# Mutations in a minibinder against a bacterial DUF5615 domain-containing protein

The target is a DUF5615 domain-containing protein from Bacteria.

Target sequence: MLLDEDSQAKYLVNLLQAAGHDVVTVNLVGLMNRPDSVVLDYARQDQRVLLTRNCDDFHELHQTNPIHSGILAVYQNSDVAKNMSYQLIVKAIANLEAAEYKLNNQFVILNQWNY

Starting binder sequence: QKSRPYYLKKLQNVYLKIKKEIKKEAKSKKERKRLNKKLNEFFDYYSKNIELLEGMSEKEMYKYFKKQIMSQ

This is the structural model for those sequences.
Amino acid sequence: MLLDEDSQAKYLVNLLQAAGHDVVTVNLVGLMNRPDSVVLDYARQDQRVLLTRNCDDFHELHQTNPIHSGILAVYQNSDVAKNMSYQLIVKAIANLEAAEYKLNNQFVILNQWNY
Amino acid sequence: QKSRPYYLKKLQNVYLKIKKEIKKEAKSKKERKRLNKKLNEFFDYYSKNIELLEGMSEKEMYKYFKKQIMSQ
């Protein structure tokens, strides 16, 4: 997985790694402050699923070119108490895996998978 | 019978379409915030209760959600 600049908290990285994911961050690969298109192109080339909180921009990029290994978008609520915790993000990803949902060329709102 | 992921995908498509329309068409920042709040509430509710949308086409979902959001 590639974690976008807004999704690369060390605690979340640790939770994803403990769940068995191969995690790379935008900071680790030197893409901090780069355009979202460059971040997505890196994920395409490295065949990684992208995790992001910047949903509108990556949705537009997906509509322009839908070929990628998957985009997992976490939508933020105006009521911060309703936002997904890091543990709920990991749970939602596990639910996608349990359902065997194919992420190739998909833009997925991860909030729907927290069940 | 269609699966839970099938209906979640349709709901996602409807959500993203209406969200884009609100961004383009809202007449003020206050109106955009109000409409987005309503849309998010409906999206959260039906994502947790997706069985209530079973049997609906994506077009039917879109008409239903847009009507509900614009009614207030």

All structures and changes in binding described here are computational predictions, not laboratory measurements.

## Round 1: L16Q

The binder mutation L16Q causes a large predicted loss relative to the starting design. L16, in helix 1, rests against target H59, F107 and I109, whereas the glutamine variant cannot be placed reliably on the target. A polar amide is probably a poor substitute for leucine on this largely hydrophobic patch. The starting design remains the current lead.

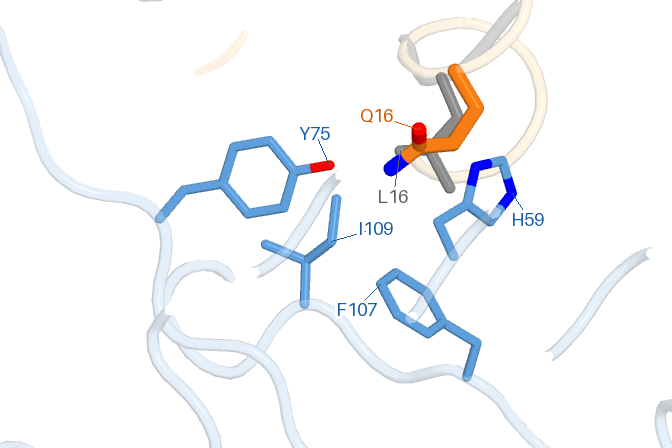
L16Q overlaid on the earlier design's pose, with the old side chain in gray, the new one in orange and target H59, Y75, F107 and I109 in blue. Throughout, dashed lines are the polar contacts of just the one model drawn; only those that persist from model to model count as bonds in the text.

## Round 2: Q12K+L16I+F43N

Q12K+L16I+F43N underperforms severely in silico, leaving the binding mode uncertain. In the current lead, Q12 hydrogen-bonds to the backbone of target F107 and I109, L16 covers the same residues, and F43 in helix 2 meets target I109 and Q112. Lysine cannot both donate and accept side-chain hydrogen bonds as glutamine does, isoleucine branches differently from leucine, and asparagine removes a hydrophobic ring. Any of these could contribute.

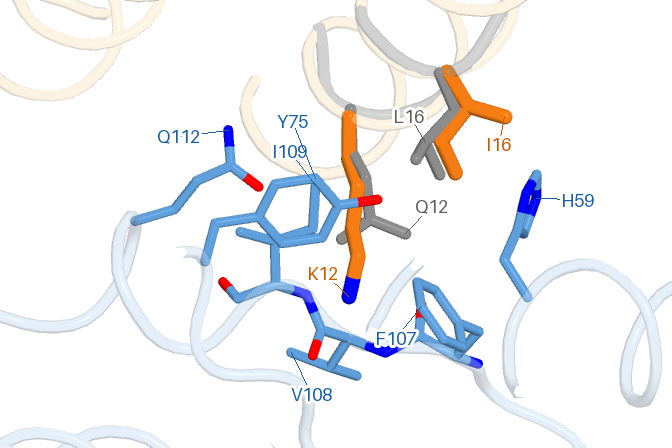
Q12K and L16I overlaid on the earlier design's pose, with target H59, Y75, F107, V108, I109 and Q112.

## Round 3: L11P

The L11P variant is expected to be a much weaker binder. L11 only grazes target Q112, yet no convincing complex is obtained with proline. The likely cause lies within the binder: proline lacks the backbone NH that a helix needs, and may distort helix 1 right beside Q12.

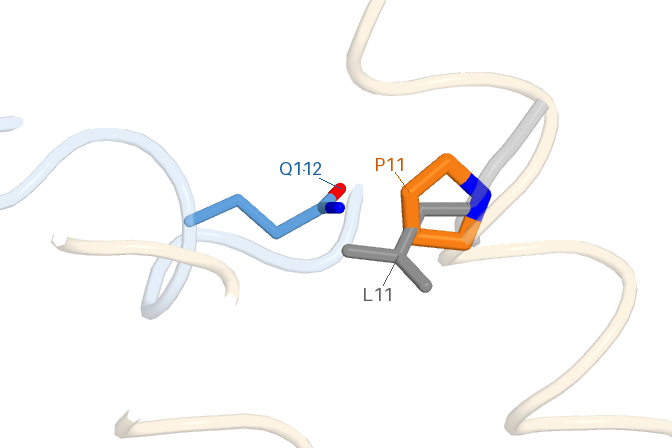
L11P shown with target Q112.

## Round 4: K37D

K37D gives a predicted gain and becomes the current lead. K37, in helix 2, has no persistent partner on the target, while aspartate forms a hydrogen bond with S78 in a target loop. A short side chain that accepts hydrogen bonds appears to suit this loop better than a long, flexible cation.

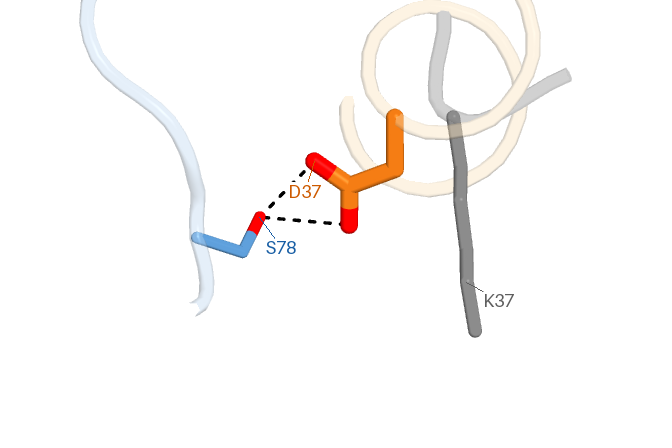
K37D shown with target S78.

## Round 5: S47Q

With S47Q, the design underperforms by a wide margin in silico. S47 in helix 2 lies against target Q112 and hydrogen-bonds to it, but the variant has no dependable placement. Since glutamine can also form hydrogen bonds, its extra length is the more plausible problem.

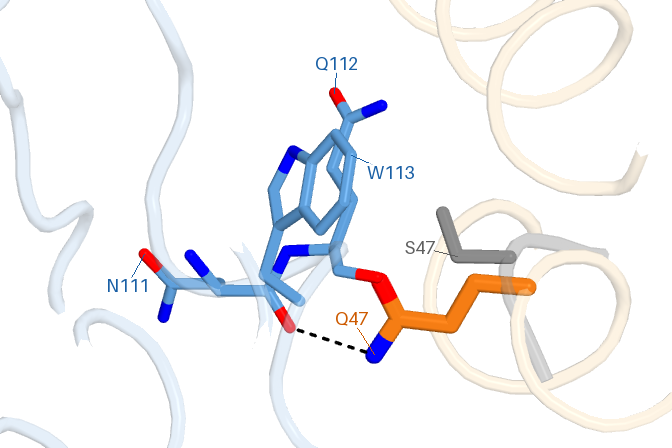
S47Q shown with target N111, Q112 and W113.

## Round 6: K19R

K19R outperforms the current lead in silico and is carried forward. K19 in helix 1 already forms a salt bridge with target D56. Arginine keeps it and also packs against that residue, perhaps because its broad guanidinium group meets the carboxylate more fully. Elsewhere, binder D37 settles against target S78 and adds a hydrogen bond to its backbone, while binder P5 loses contact with target W113.

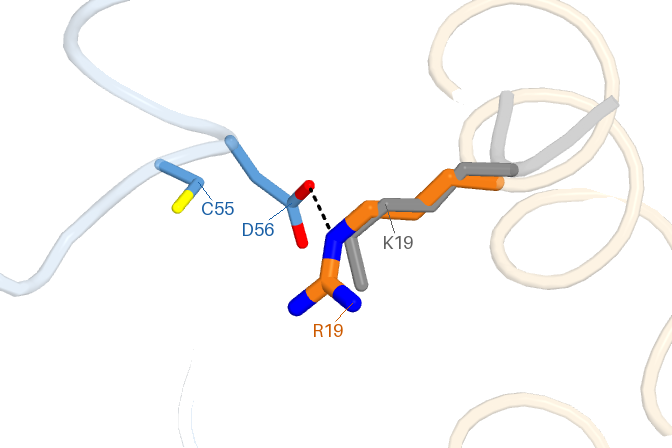
K19R shown with target C55 and D56.

## Round 7: Y15W

Y15W leaves predicted binding essentially unchanged and is not retained. Either ring at this helix 1 position lies against target Y75 and I109, so the larger indole finds no new partner. Binder P5 regains target W113, while binder L16 loses target I109.

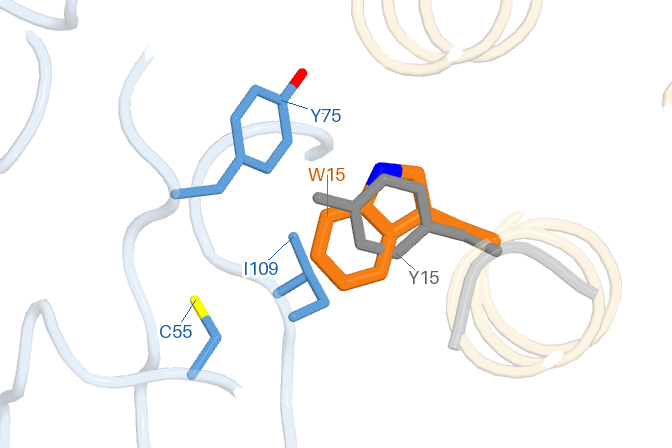
Y15W shown with target C55, Y75 and I109.

## Round 8: L16F

L16F performs on a par with the current lead in silico, and leucine stays. Phenylalanine preserves the contacts with target H59, F107 and I109 and extends to target C55, while binder Q12 adds packing against target F107. Together with L16Q, this suggests that hydrophobic character matters more here than added bulk.

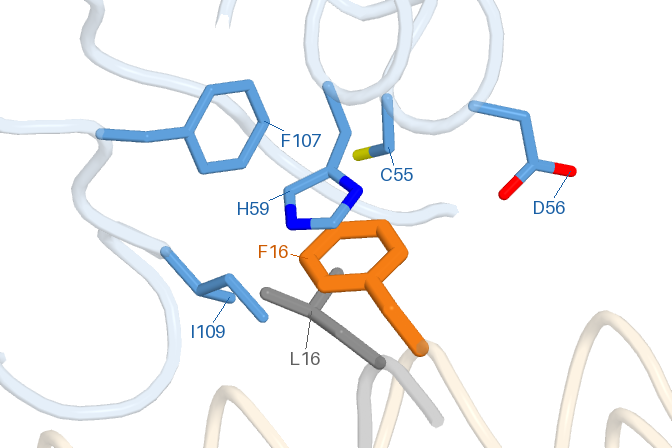
L16F shown with target C55, D56, H59, F107 and I109.

## Round 9: S47D

S47D produces a predicted loss. Aspartate still touches target Q112 but lacks the hydrogen bond that serine makes to it. That missing bond or the new charge may contribute, and the result also fits the limited room suggested by S47Q.

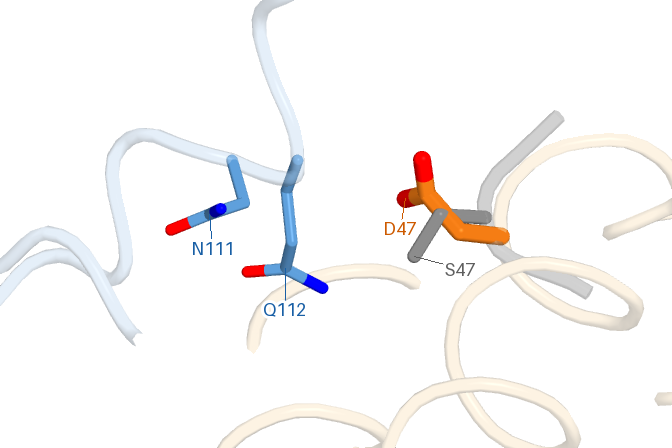
S47D shown with target N111 and Q112.

## Round 10: N40L

N40L is expected to make a stronger binder and becomes the current lead. N40 in helix 2 touches target Y75, hydrogen-bonds to it through the binder backbone, and also bonds to target N77 and the backbone of target Q76. Leucine gives up these hydrogen bonds and lies along Y75, Q76 and N77 of the target instead.

Polar contacts appear elsewhere, as binder E41 hydrogen-bonds to target N77 and binder K20 to target Q63. Binder D37 also comes against target N77. The gain may reflect a nonpolar side chain covering this surface at a lower desolvation cost while its neighbors satisfy the polar groups.

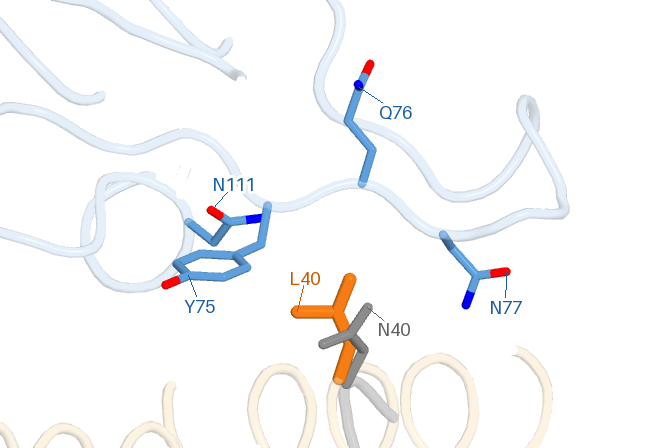
N40L shown with target Y75, Q76, N77 and N111.

## Round 11: Y15F+F43L+S47G

Y15F+F43L+S47G yields a predicted gain, and all three mutations enter the current lead. F15 keeps tyrosine's contacts with target Y75 and I109. Position 43 stays against target Q112 but, as leucine, exchanges target I109 for N111. G47 loses serine's hydrogen bond and only brushes target Q112 and Y115.

Binder L40 now reaches target N111 and binder K48 meets target Y115, although the bond from binder K20 to target Q63 disappears. Smaller residues at 43 and 47 may let helix 2 sit closer to the target, but the gain cannot be assigned to any one mutation.

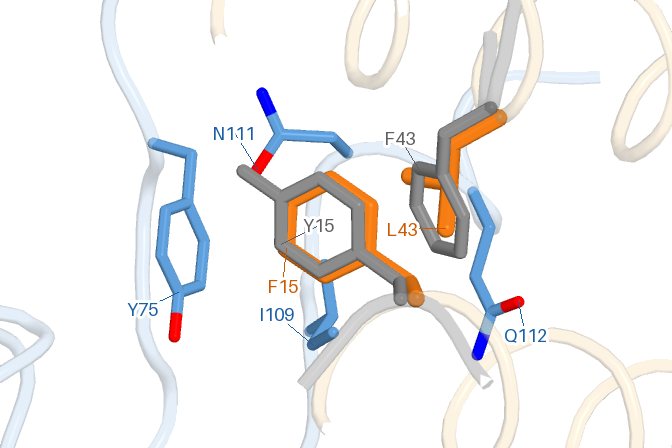
F43L and Y15F shown with target Y75, I109, N111 and Q112.

## Round 12: L8I+L11Y+L40I

The L8I+L11Y+L40I variant underperforms the current lead in silico. In helix 1, I8 retains leucine's contacts with target Q112 and W113, and position 11 stays marginal to the interface. I40 keeps target Y75 and Q76 but loses N77 and N111.

Binder E41 also loses its bond to target N77, and binder K48 leaves target Y115, although binder K33 and D37 gain contacts with target S78 and N77, respectively. A β-branched residue may lack leucine's reach at position 40, but the other mutations could share responsibility.

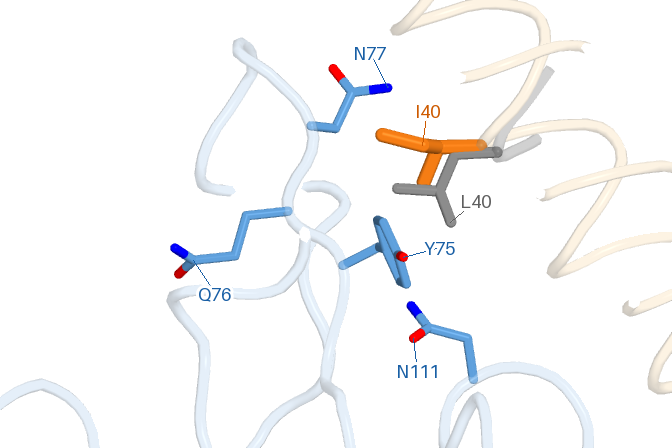
L40I shown with target Y75, Q76, N77 and N111.

## Round 13: L8V+R19M+L40T

L8V+R19M+L40T brings a large predicted loss. V8 preserves the contacts with target Q112 and W113. M19 still touches target Y75 but, being neutral, cannot keep the salt bridge to target D56. The shorter, more polar T40 only skims the surface that leucine covers. Loss of the charge pair and of packing at 40 is a plausible explanation, though neither is tested alone.

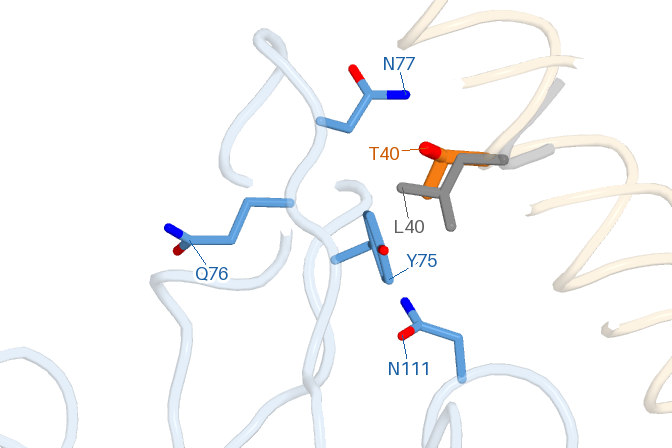
L40T shown with target Y75, Q76, N77 and N111.

## Round 14: D37H

D37H is expected to make a weaker binder. Aspartate hydrogen-bonds to both the side chain and the backbone of target S78, whereas histidine engages only target N77. Binder E41 loses its own bond to that asparagine, and binder L43 leaves target N111. New hydrogen bonds from H37 to target N77 and from binder K20 to target Q63 apparently do not compensate.

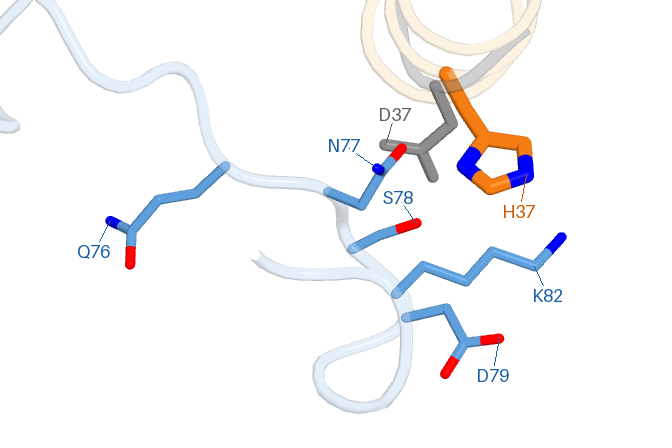
D37H shown with target Q76, N77, S78, D79 and K82.

## Round 15: D37L

D37L results in a predicted loss. Leucine touches target N77, but its side chain cannot hydrogen-bond to target S78, and binder L40, E41 and L43 all shed contacts. Lysine, histidine and leucine all fail to engage the target serine, which supports a specific role for the carboxylate at 37.

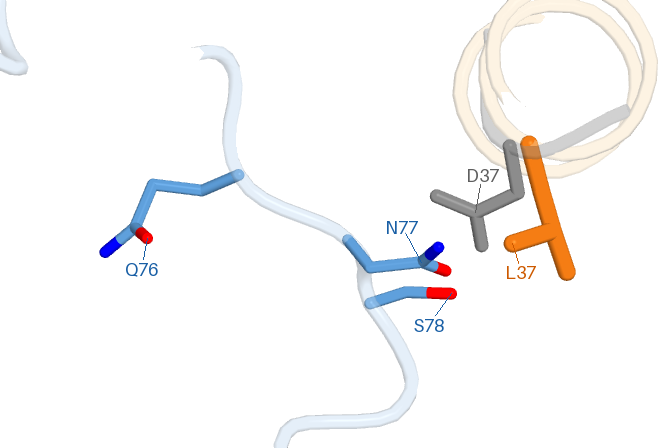
D37L shown with target Q76, N77 and S78.

## Round 16: K48H

K48H makes no appreciable difference in silico and is set aside. Histidine at this helix 2 position keeps lysine's contact with target Y115 and adds a hydrogen bond to target N114, while binder L43 loses target N111. These changes may cancel, or a bond so near the target's chain end may be worth little.

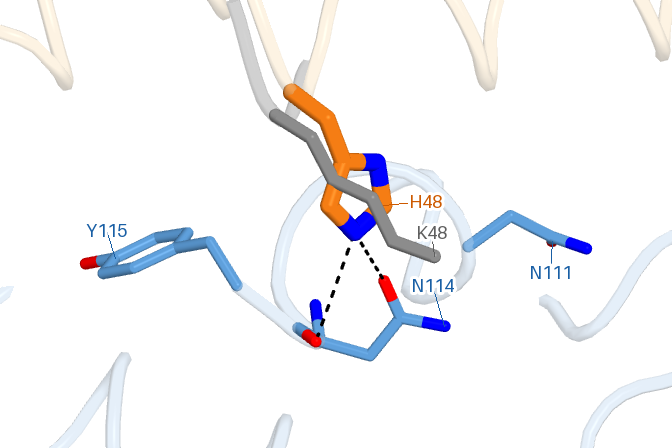
K48H shown with target N111, N114 and Y115.

## Round 17: G47N

G47N underperforms in silico. Asparagine restores a hydrogen bond and packing with target Q112, and binder K20 and K23 pair with target Q63 and E60, respectively. However, binder L40 and L43 both lose target N111, and binder K48 loses target Y115. The larger residue may hold this part of helix 2 away from the target, consistent with the results for glutamine and aspartate here.

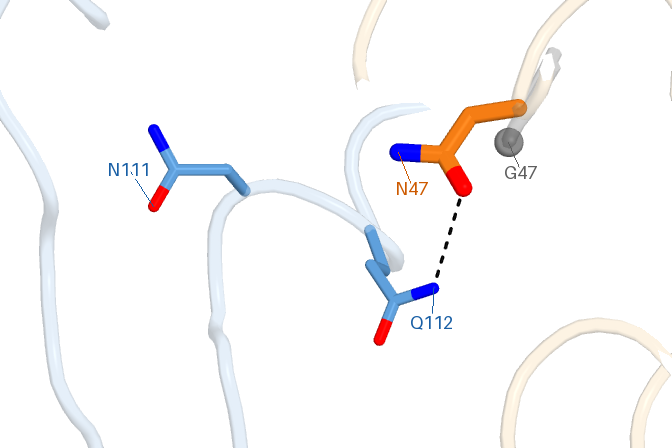
G47N shown with target N111 and Q112.

## Round 18: K33M

Predicted binding is about the same with K33M, so the current lead stands. Lysine and methionine each make only glancing contact with target S78, suggesting that this helix 2 position is too peripheral for its charge to matter much.

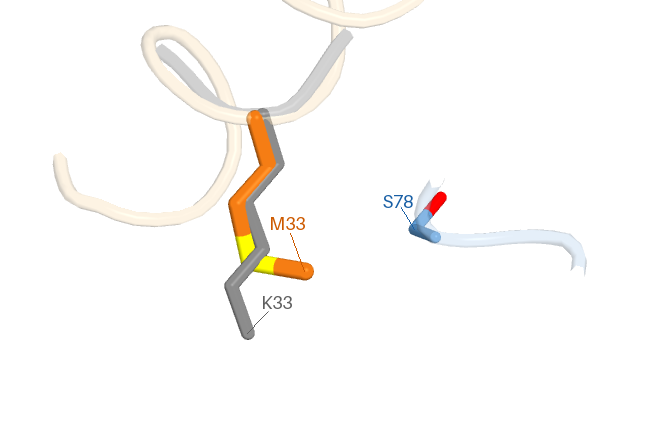
K33M shown with target S78.

## Round 19: F15Y

The reversion F15Y is neutral in silico, and phenylalanine is kept. Both rings rest on target Y75 and I109, although binder L43 loses target N111 in the variant. The hydroxyl appears dispensable, which points to F43L, S47G or both as the source of the predicted gain in round 11.

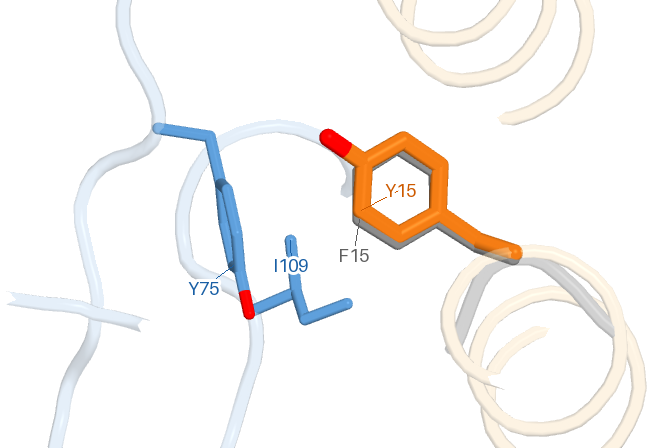
F15Y shown with target Y75 and I109.

## Final design: Y15F+K19R+K37D+N40L+F43L+S47G

The best design overall is the one from round 11. Its interface is modelled with confidence, and it is expected to be a much stronger binder than the starting design.

Final binder sequence: QKSRPYYLKKLQNVFLKIRKEIKKEAKSKKERKRLNDKLLEFLDYYGKNIELLEGMSEKEMYKYFKKQIMSQ

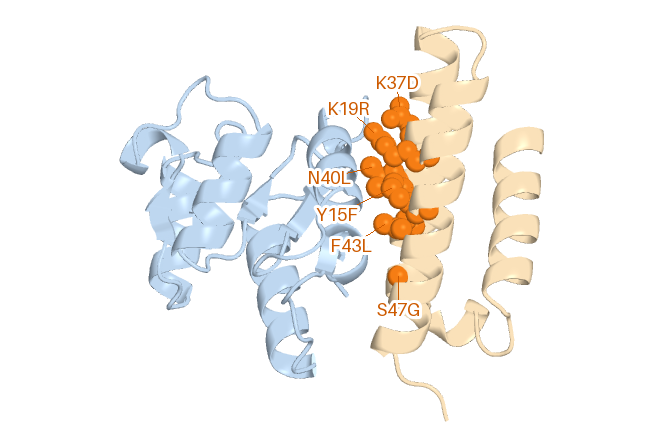
The whole final complex, with the target in pale blue, the binder in pale orange and side chains that differ from the start as orange spheres.

## What the predictions favor

On helix 1, the predictions favor hydrophobic side chains facing target H59, Y75, F107 and I109. Phenylalanine, tyrosine and tryptophan perform similarly at binder position 15, as do leucine and phenylalanine at 16. Polar contacts flank this patch: binder Q12 bonds to the backbone of target F107 and I109, and arginine is preferred to lysine at 19, opposite target D56. Binder P5 and L8 cover target W113 and binder K9 bonds to target Q106, although neither these positions nor Q12 are varied alone.

On helix 2, the preferred residues are aspartate at 37, to accept hydrogen bonds from target S78, and leucine at 40, to span target Y75, Q76, N77 and N111. Binder E41 accompanies them with a hydrogen bond to target N77 and a salt bridge to target K82. Near target Q112, leucine at 43 and glycine at 47 are favored as a pair.

The predictions argue against proline at 11, a polar residue such as glutamine at 16, replacement of the aspartate at 37, and side chains larger than serine at 47. A neutral residue at 19 and β-branched residues at 40 also look unfavorable, though only on the evidence of combined mutations. An added hydrogen bond is not sufficient for a predicted gain, particularly when neighboring binder residues lose their packing against the target.